Designing an antibody Fv against a J domain-containing protein

The starting design is an antibody Fv for which no reliable pose is found on the target, a J domain-containing protein from Emiliania huxleyi. Every structure and binding effect here is computed, not measured.

Target sequence: MSDHYDTLGVPRGATTSEIKRAYRALALRWHPDKNPGDREAAEAKFVAISAAAEVLCDDQKRAAYDRGGS

Starting design: VH: EVQLQQSGTVLARPGTSVKMSCKASGYTFTYYSVHWVKQRPGQGLEWIGSIKLSEGRINYKQKFKGKAKLTAVTSASTAYMEVNSLTNEDSAVYYCTRGYHWGYFDYWGQGTLVTVSA VL: DIQMTQTTSSLSASLGDRVTIGCRASQDGDEDANWYQQKPDGAVRLLIYYDDALHSGVPSRFSGSGSGTHFSLTISNLEQEDIGTYFCHQYDFSRSTFGSGTKLEIK

Backbone model:
Amino acid sequence: MSDHYDTLGVPRGATTSEIKRAYRALALRWHPDKNPGDREAAEAKFVAISAAAEVLCDDQKRAAYDRGGS
Amino acid sequence: EVQLQQSGTVLARPGTSVKMSCKASGYTFTYYSVHWVKQRPGQGLEWIGSIKLSEGRINYKQKFKGKAKLTAVTSASTAYMEVNSLTNEDSAVYYCTRGYHWGYFDYWGQGTLVTVSA
Amino acid sequence: DIQMTQTTSSLSASLGDRVTIGCRASQDGDEDANWYQQKPDGAVRLLIYYDDALHSGVPSRFSGSGSGTHFSLTISNLEQEDIGTYFCHQYDFSRSTFGSGTKLEIK
């Protein structure tokens, strides 16, 4: 089962700053305008990384996520 | 081509409500968020809130909680904002803009002018 | 809350000039800045995101930079169409904050 840390390519101990930086790099990489030959796949990847960042960049959501993942 | 088309100018009386629309085209509506921004005459831009179309999650700037109500009809690719209990302080241009949950607003509507006068 | 300050509220420059518009965040949240242009008719568009990334369709004479709490937008070879008001911006999942704006006029 893949998790949000794997989705962003960051370790479980990553700081919020490291998570934000990883998200921005992936968002730039998978932006639909930069992937015209594979727009549908780029948009799907973009949704996935956004969902992961939303959980991991919010302290309460991250804490709850980490508890439920154990 | 990404486009956000907003509803027309509103002249309203104090104490009433206004509901304005933002129709999106040229992209997959549910993959993004819609944000709303207020600009009073001669003033800067002020973020109101957002709606994440994939899950219907809504975030408001604190001062707009209870004042603004964000909704969407995804089958029509249209977001709405209702502003209640209008006062002169609500006279502004209101923009909708496309964003992600985090980062920047890449496409903007043309704005809806709301004028509140007795 | 983070405040975004643009101390220059307006500036006037000549065609062909190089202008730099500054912006400061009140706190270092390790956030990048974005830049928007508002034309005199009210139309708003994204110019620069993540400090220095140029949005699609924006001329390369626009550039951005940022470090810590200090951010800037540079317009080289100023053209008539560049008249308008420029806003810096930071956004995270919970809050979005714009600078007060810098109005650019061409003499």

Binder residues are marked VH or VL and numbered sequentially along each chain; unmarked residues are the target's. Each design is made from the running best and compared with it.

1. Problem: VL Asp32, in CDR-L1, has no dependable contacts while the pose is unsettled. True or false: VL D32P strengthens predicted binding. Solution: True, it improves, and this becomes the running best. The Fv now settles on the target, with VL Pro32 against Arg24. Proline may stiffen the loop while offering a surface for the arginine's long side chain.

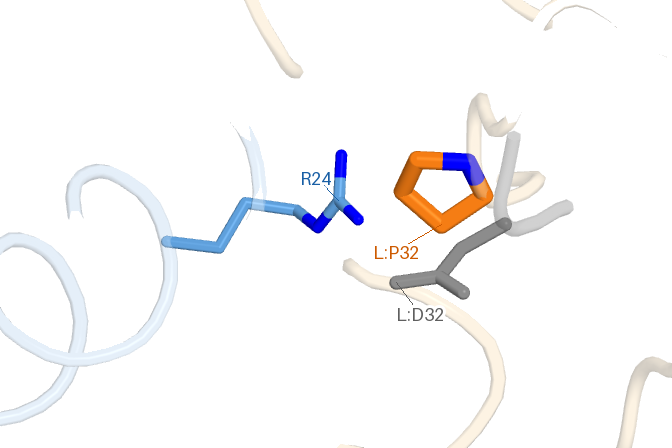
VL D32P beside Arg24, with the old side chain gray, the new one orange and target residues blue. Only one of the repeated predictions is pictured each time, with dashes for its possible hydrogen bonds; a bond that most other predictions lack is treated as absent in the text.

2. Problem: VL Asp30 forms a salt bridge with Arg21 and a backbone hydrogen bond to Arg24. Is VL D30I neutral for predicted binding? Solution: No, it is highly detrimental and is dropped. No reliable pose remains, probably because isoleucine cannot pair with the positive charge of Arg21.

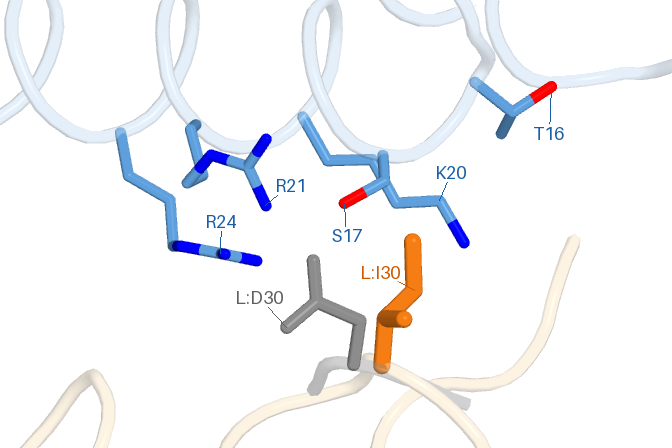
VL D30I with Ser17, Lys20, Arg21 and Arg24.

3. Problem: VH His101, in CDR-H3, rests on Ser50 and hydrogen-bonds to Glu54; VL Asp51, in CDR-L2, has no steady contact. True or false: VH H101G with VL D51T weakens predicted binding. Solution: False, it strengthens, and both changes carry forward. VH Gly101 only grazes Tyr23, Phe46 and Ser50, and VL Thr51 makes no steady contact. However, VH Tyr32 reaches Phe46, and VH Tyr100 gains His31 and a hydrogen bond to the Ala27 backbone. Glycine may let the loop settle closer, though neither change is tested alone.

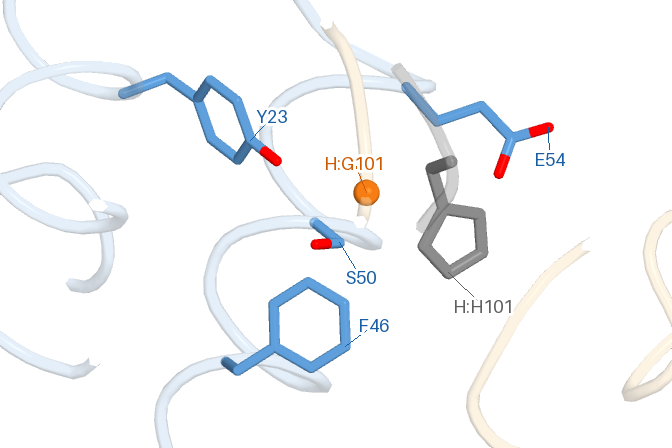
VH H101G with Tyr23, Phe46, Ser50 and Glu54.

4. Problem: VL Pro32 lies against Arg24, and VL Asp92, in CDR-L3, brushes Lys20. True or false: VL P32Y with VL D92Q improves predicted binding. Solution: False; it gets much weaker, and both are discarded. The pose becomes unreliable. Losing proline's rigidity or a negative charge near Lys20 could each be responsible.

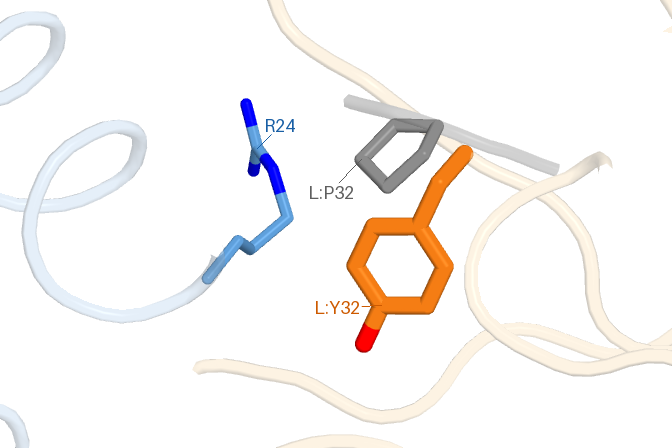
VL P32Y beside Arg24.

5. Problem: VH Tyr31, in CDR-H1, lies on Glu43 and Val47, and VL Phe93, in CDR-L3, on Ala53. Is VH Y31E with VL F93I neutral for predicted binding? Solution: No, the pair is very damaging and is set aside. No dependable pose survives. Glutamate may repel Glu43, and isoleucine may fit worse than the flat ring, but their effects cannot be separated.

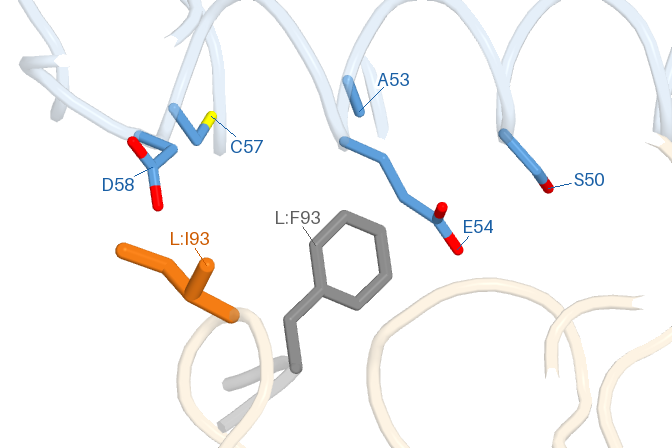
VL F93I with Ser50, Ala53, Glu54 and Cys57.

6. Problem: VL Asp30 hydrogen-bonds to Ser17 and pairs with Arg21, while VL Phe93 touches Ala53. True or false: VL D30N with VL F93D weakens predicted binding. Solution: True, greatly, and neither is kept. The Fv has no settled placement. Asparagine removes the charge facing Arg21, and aspartate puts one at a nonpolar contact; either might be costly.

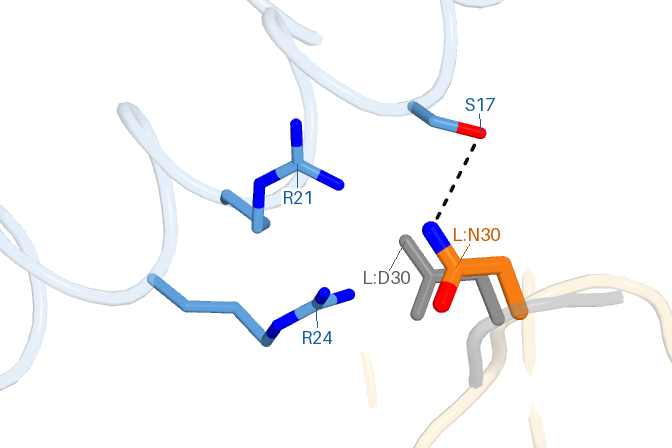
VL D30N with Ser17, Arg21 and Arg24.

7. Problem: VL Asp30 engages Ser17 and Arg21, and VL Tyr50, in CDR-L2, lies against Arg24. True or false: VL D30N with VL Y50D strengthens predicted binding. Solution: False; it falls sharply, so the running best stands. The pose is again uncertain. A new acid near Arg24 apparently cannot make up for losing both the ring and the charge facing Arg21.

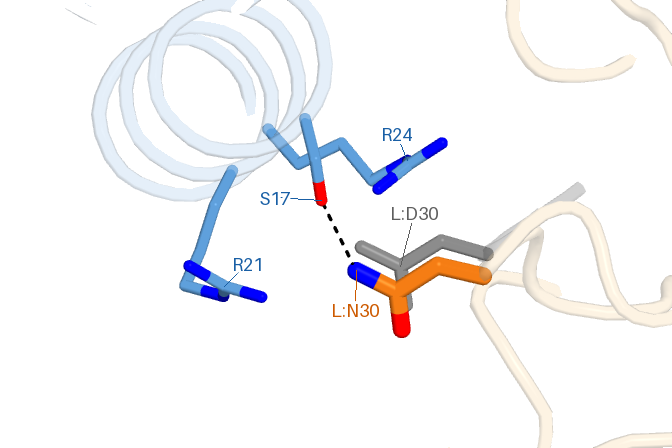
VL D30N shown against Ser17, Arg21 and Arg24.

8. Problem: The ring of VL Tyr50 rests on Arg24. Is VL Y50H neutral for predicted binding? Solution: No, it is detrimental, and tyrosine stays. VL His50 still touches Arg24, and VL Glu31 gains contact with Lys20. The smaller, less electron-rich ring is probably a poorer partner for arginine.

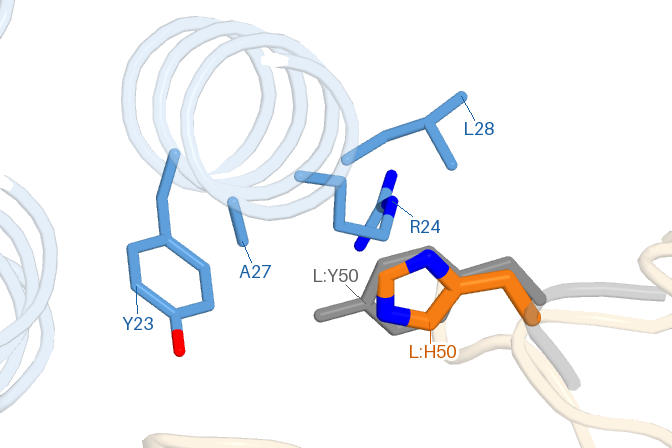
VL Y50H with Tyr23, Arg24, Ala27 and Leu28.

9. Problem: VH Trp102, in CDR-H3, lies against Tyr23 and Ala53 and makes a backbone hydrogen bond to Tyr23. True or false: VH W102G weakens predicted binding. Solution: False; it barely shifts, and the running best is unchanged. Glycine loses the packing but keeps the hydrogen bond, suggesting that the backbone matters more here than the ring.

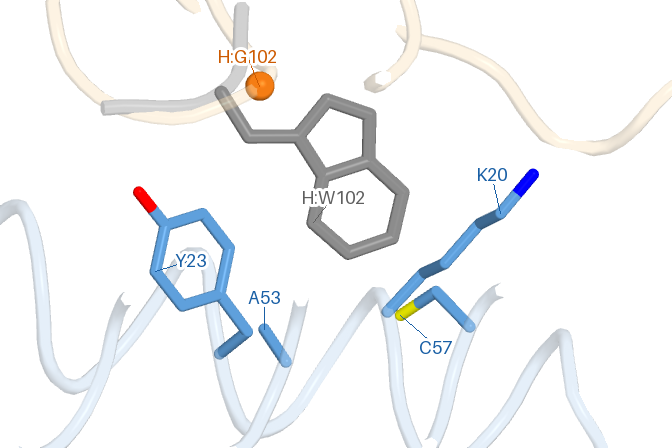
VH W102G with Lys20, Tyr23, Ala53 and Cys57.

10. Problem: VH Gly101 skims Tyr23, Phe46 and Ser50, while VL Tyr50 contacts Arg24. True or false: VH G101N with VL Y50V improves predicted binding. Solution: False; it is far weaker, and both are rejected. No trustworthy pose emerges. Asparagine might crowd the loop, or valine might cover Arg24 poorly; this pair cannot tell us which.

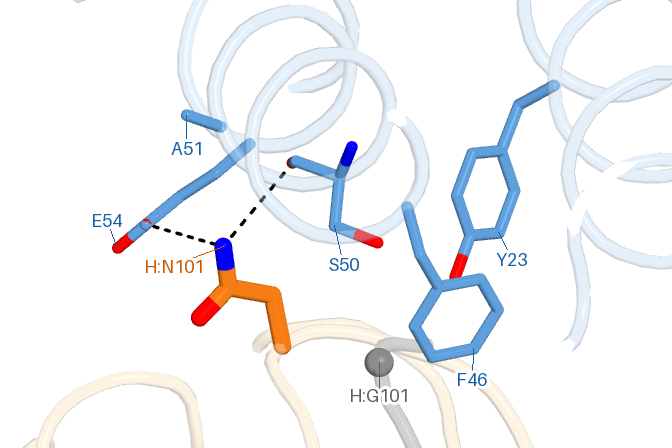
VH G101N with Tyr23, Phe46, Ser50 and Glu54.

11. Problem: VH Glu55, in CDR-H2, sits near the like-charged Glu54. VH Tyr100 hydrogen-bonds to the Ala27 backbone and touches His31, Pro32 and Phe46. Is VH E55D with VH Y100F neutral for predicted binding? Solution: Yes, about neutral, and it is not adopted. VH Asp55 has no steady contact, and VH Phe100 keeps the packing without the hydrogen bond. VH Tyr32 loses Phe46. The ring may suffice, or reduced repulsion may offset the losses.

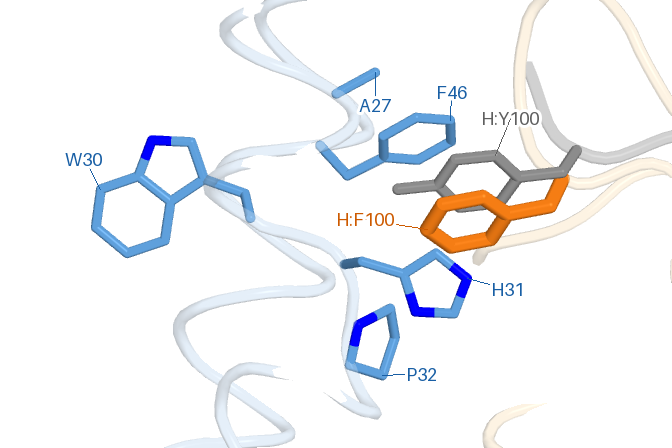
VH Y100F with Ala27, His31, Pro32 and Phe46.

12. Problem: VL Tyr50 lies along Arg24. True or false: VL Y50V alone weakens predicted binding. Solution: True, severely, so tyrosine remains. This change is enough to unsettle the pose, leaving the effect of VH G101N in design 10 unknown. With histidine also worse, Arg24 appears to favor a large aromatic partner.

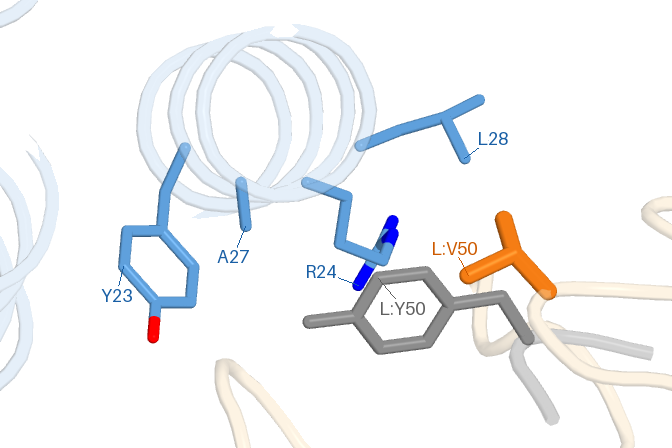
VL Y50V with Tyr23, Arg24, Ala27 and Leu28.

13. Problem: Neither VH Gly103, in CDR-H3, nor VL Gly29, in CDR-L1, steadily touches the target. True or false: VH G103L with VL G29N strengthens predicted binding. Solution: True, and the pair enters the running best. VH Leu103 nestles against Tyr23, Arg24 and Leu28, while VL Asn29 makes no steady contact. VL Asp30 loses Ser17 and VL Glu31 loses Lys20, but VH Arg57 is no longer near the like-charged Lys61. New nonpolar packing is a plausible reason, although leucine is not tested alone.

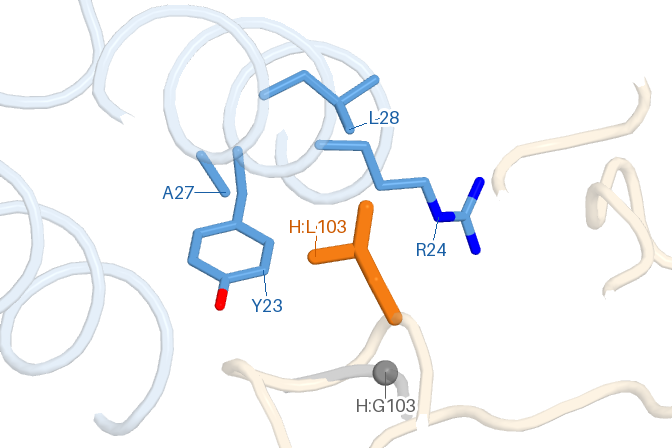
VH G103L with Tyr23, Arg24, Ala27 and Leu28.

14. Problem: VH Tyr31 rests on Glu43 and Val47. Is VH Y31N neutral for predicted binding? Solution: No, it is beneficial and carries forward. VH Asn31 keeps Val47 and hydrogen-bonds to Glu43, which VH Tyr32 now also touches, while VH Tyr100 loses Pro32. A small, uncharged hydrogen-bond donor seems to suit this acidic spot.

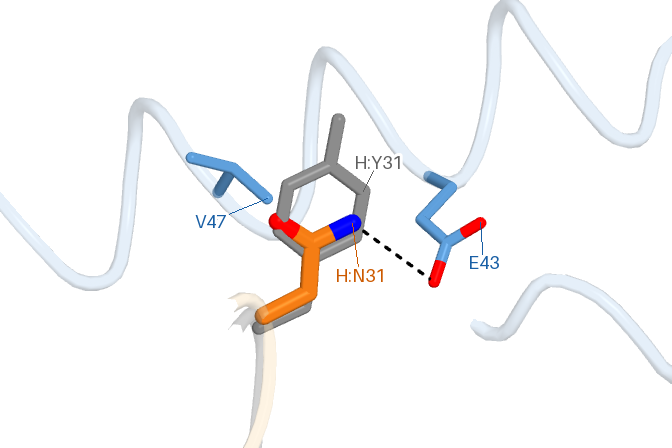
VH Y31N with Glu43 and Val47.

15. Problem: VH Leu103 touches Arg24 and Leu28, and framework residue VL Tyr49 touches Leu28. True or false: VH L103Y with VL Y49R weakens predicted binding. Solution: True, by a large margin, and both are dropped. VH Tyr103 contacts Tyr23, Arg24 and the Lys20 backbone, while VL Arg49 keeps Leu28 but approaches the positive Lys34. Tyr23 loses its hydrogen bond with VH Trp102 and its contact with VL Phe93. Crowding, repulsion or both may outweigh the new contacts.

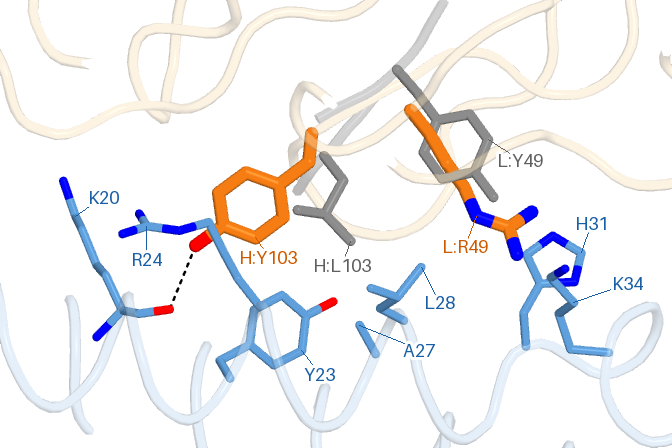
VH L103Y and VL Y49R with Lys20, Tyr23, Arg24, Leu28 and Lys34.

16. Problem: VL Ala53, in CDR-L2, has no steady target contact. True or false: VL A53L strengthens predicted binding. Solution: False; it is essentially unchanged, and alanine stays. VL Leu53 reaches Leu28, and VH Glu55 touches Glu54. The contacts do not clearly explain why the added packing brings no gain.

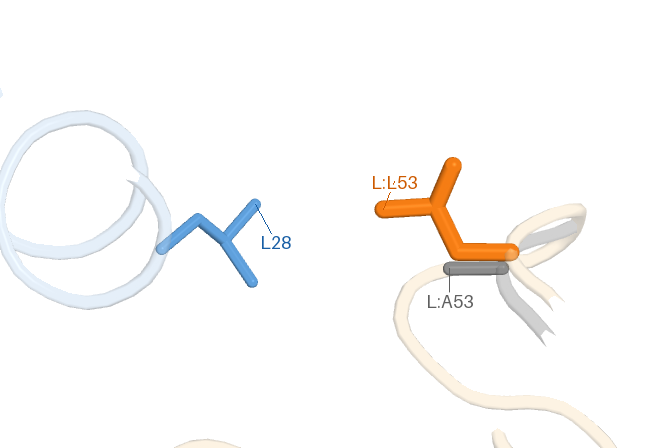
VL A53L beside Leu28.

The best overall is design 14, carrying VH Y31N, H101G and G103L with VL G29N, D32P and D51T. Its predicted binding is far better than the start's, with moderate confidence in the interface.

Final design: VH: EVQLQQSGTVLARPGTSVKMSCKASGYTFTNYSVHWVKQRPGQGLEWIGSIKLSEGRINYKQKFKGKAKLTAVTSASTAYMEVNSLTNEDSAVYYCTRGYGWLYFDYWGQGTLVTVSA VL: DIQMTQTTSSLSASLGDRVTIGCRASQDNDEPANWYQQKPDGAVRLLIYYTDALHSGVPSRFSGSGSGTHFSLTISNLEQEDIGTYFCHQYDFSRSTFGSGTKLEIK

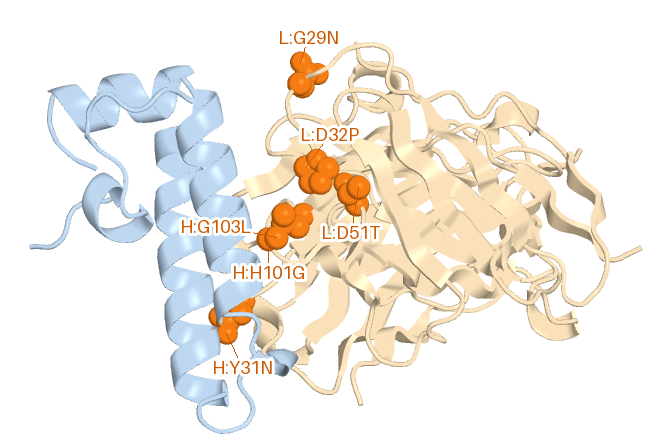
The final complex, with the target pale blue, the binder pale orange and side chains that differ from the start as orange spheres.

On the target's basic helix, the predictions favor an acid at VL 30 for Arg21, and proline at VL 32 and tyrosine at VL 50 against Arg24. VL Asp92 pairs with Lys20, VH Leu103 and VL Tyr49 cover Leu28, and VL Phe93 spans Lys20, Tyr23, Ala53 and Cys57, though these positions are changed only in pairs.

Elsewhere, the predictions favor an uncharged hydrogen-bond donor at VH 31 for Glu43 and, more tentatively, glycine at VH 101 and an aromatic ring at VH 100 against His31 and Phe46. VH Arg57 pairs with Glu54, and the backbone hydrogen bond from VH 102 to Tyr23 seems more important than its side chain.

The clearest things to avoid are replacing the acid at VL 30 with a nonpolar residue and shrinking VL Tyr50. Paired changes also caution against an acid facing Glu43, a positive charge near Lys34 and a bulkier residue at VH 103.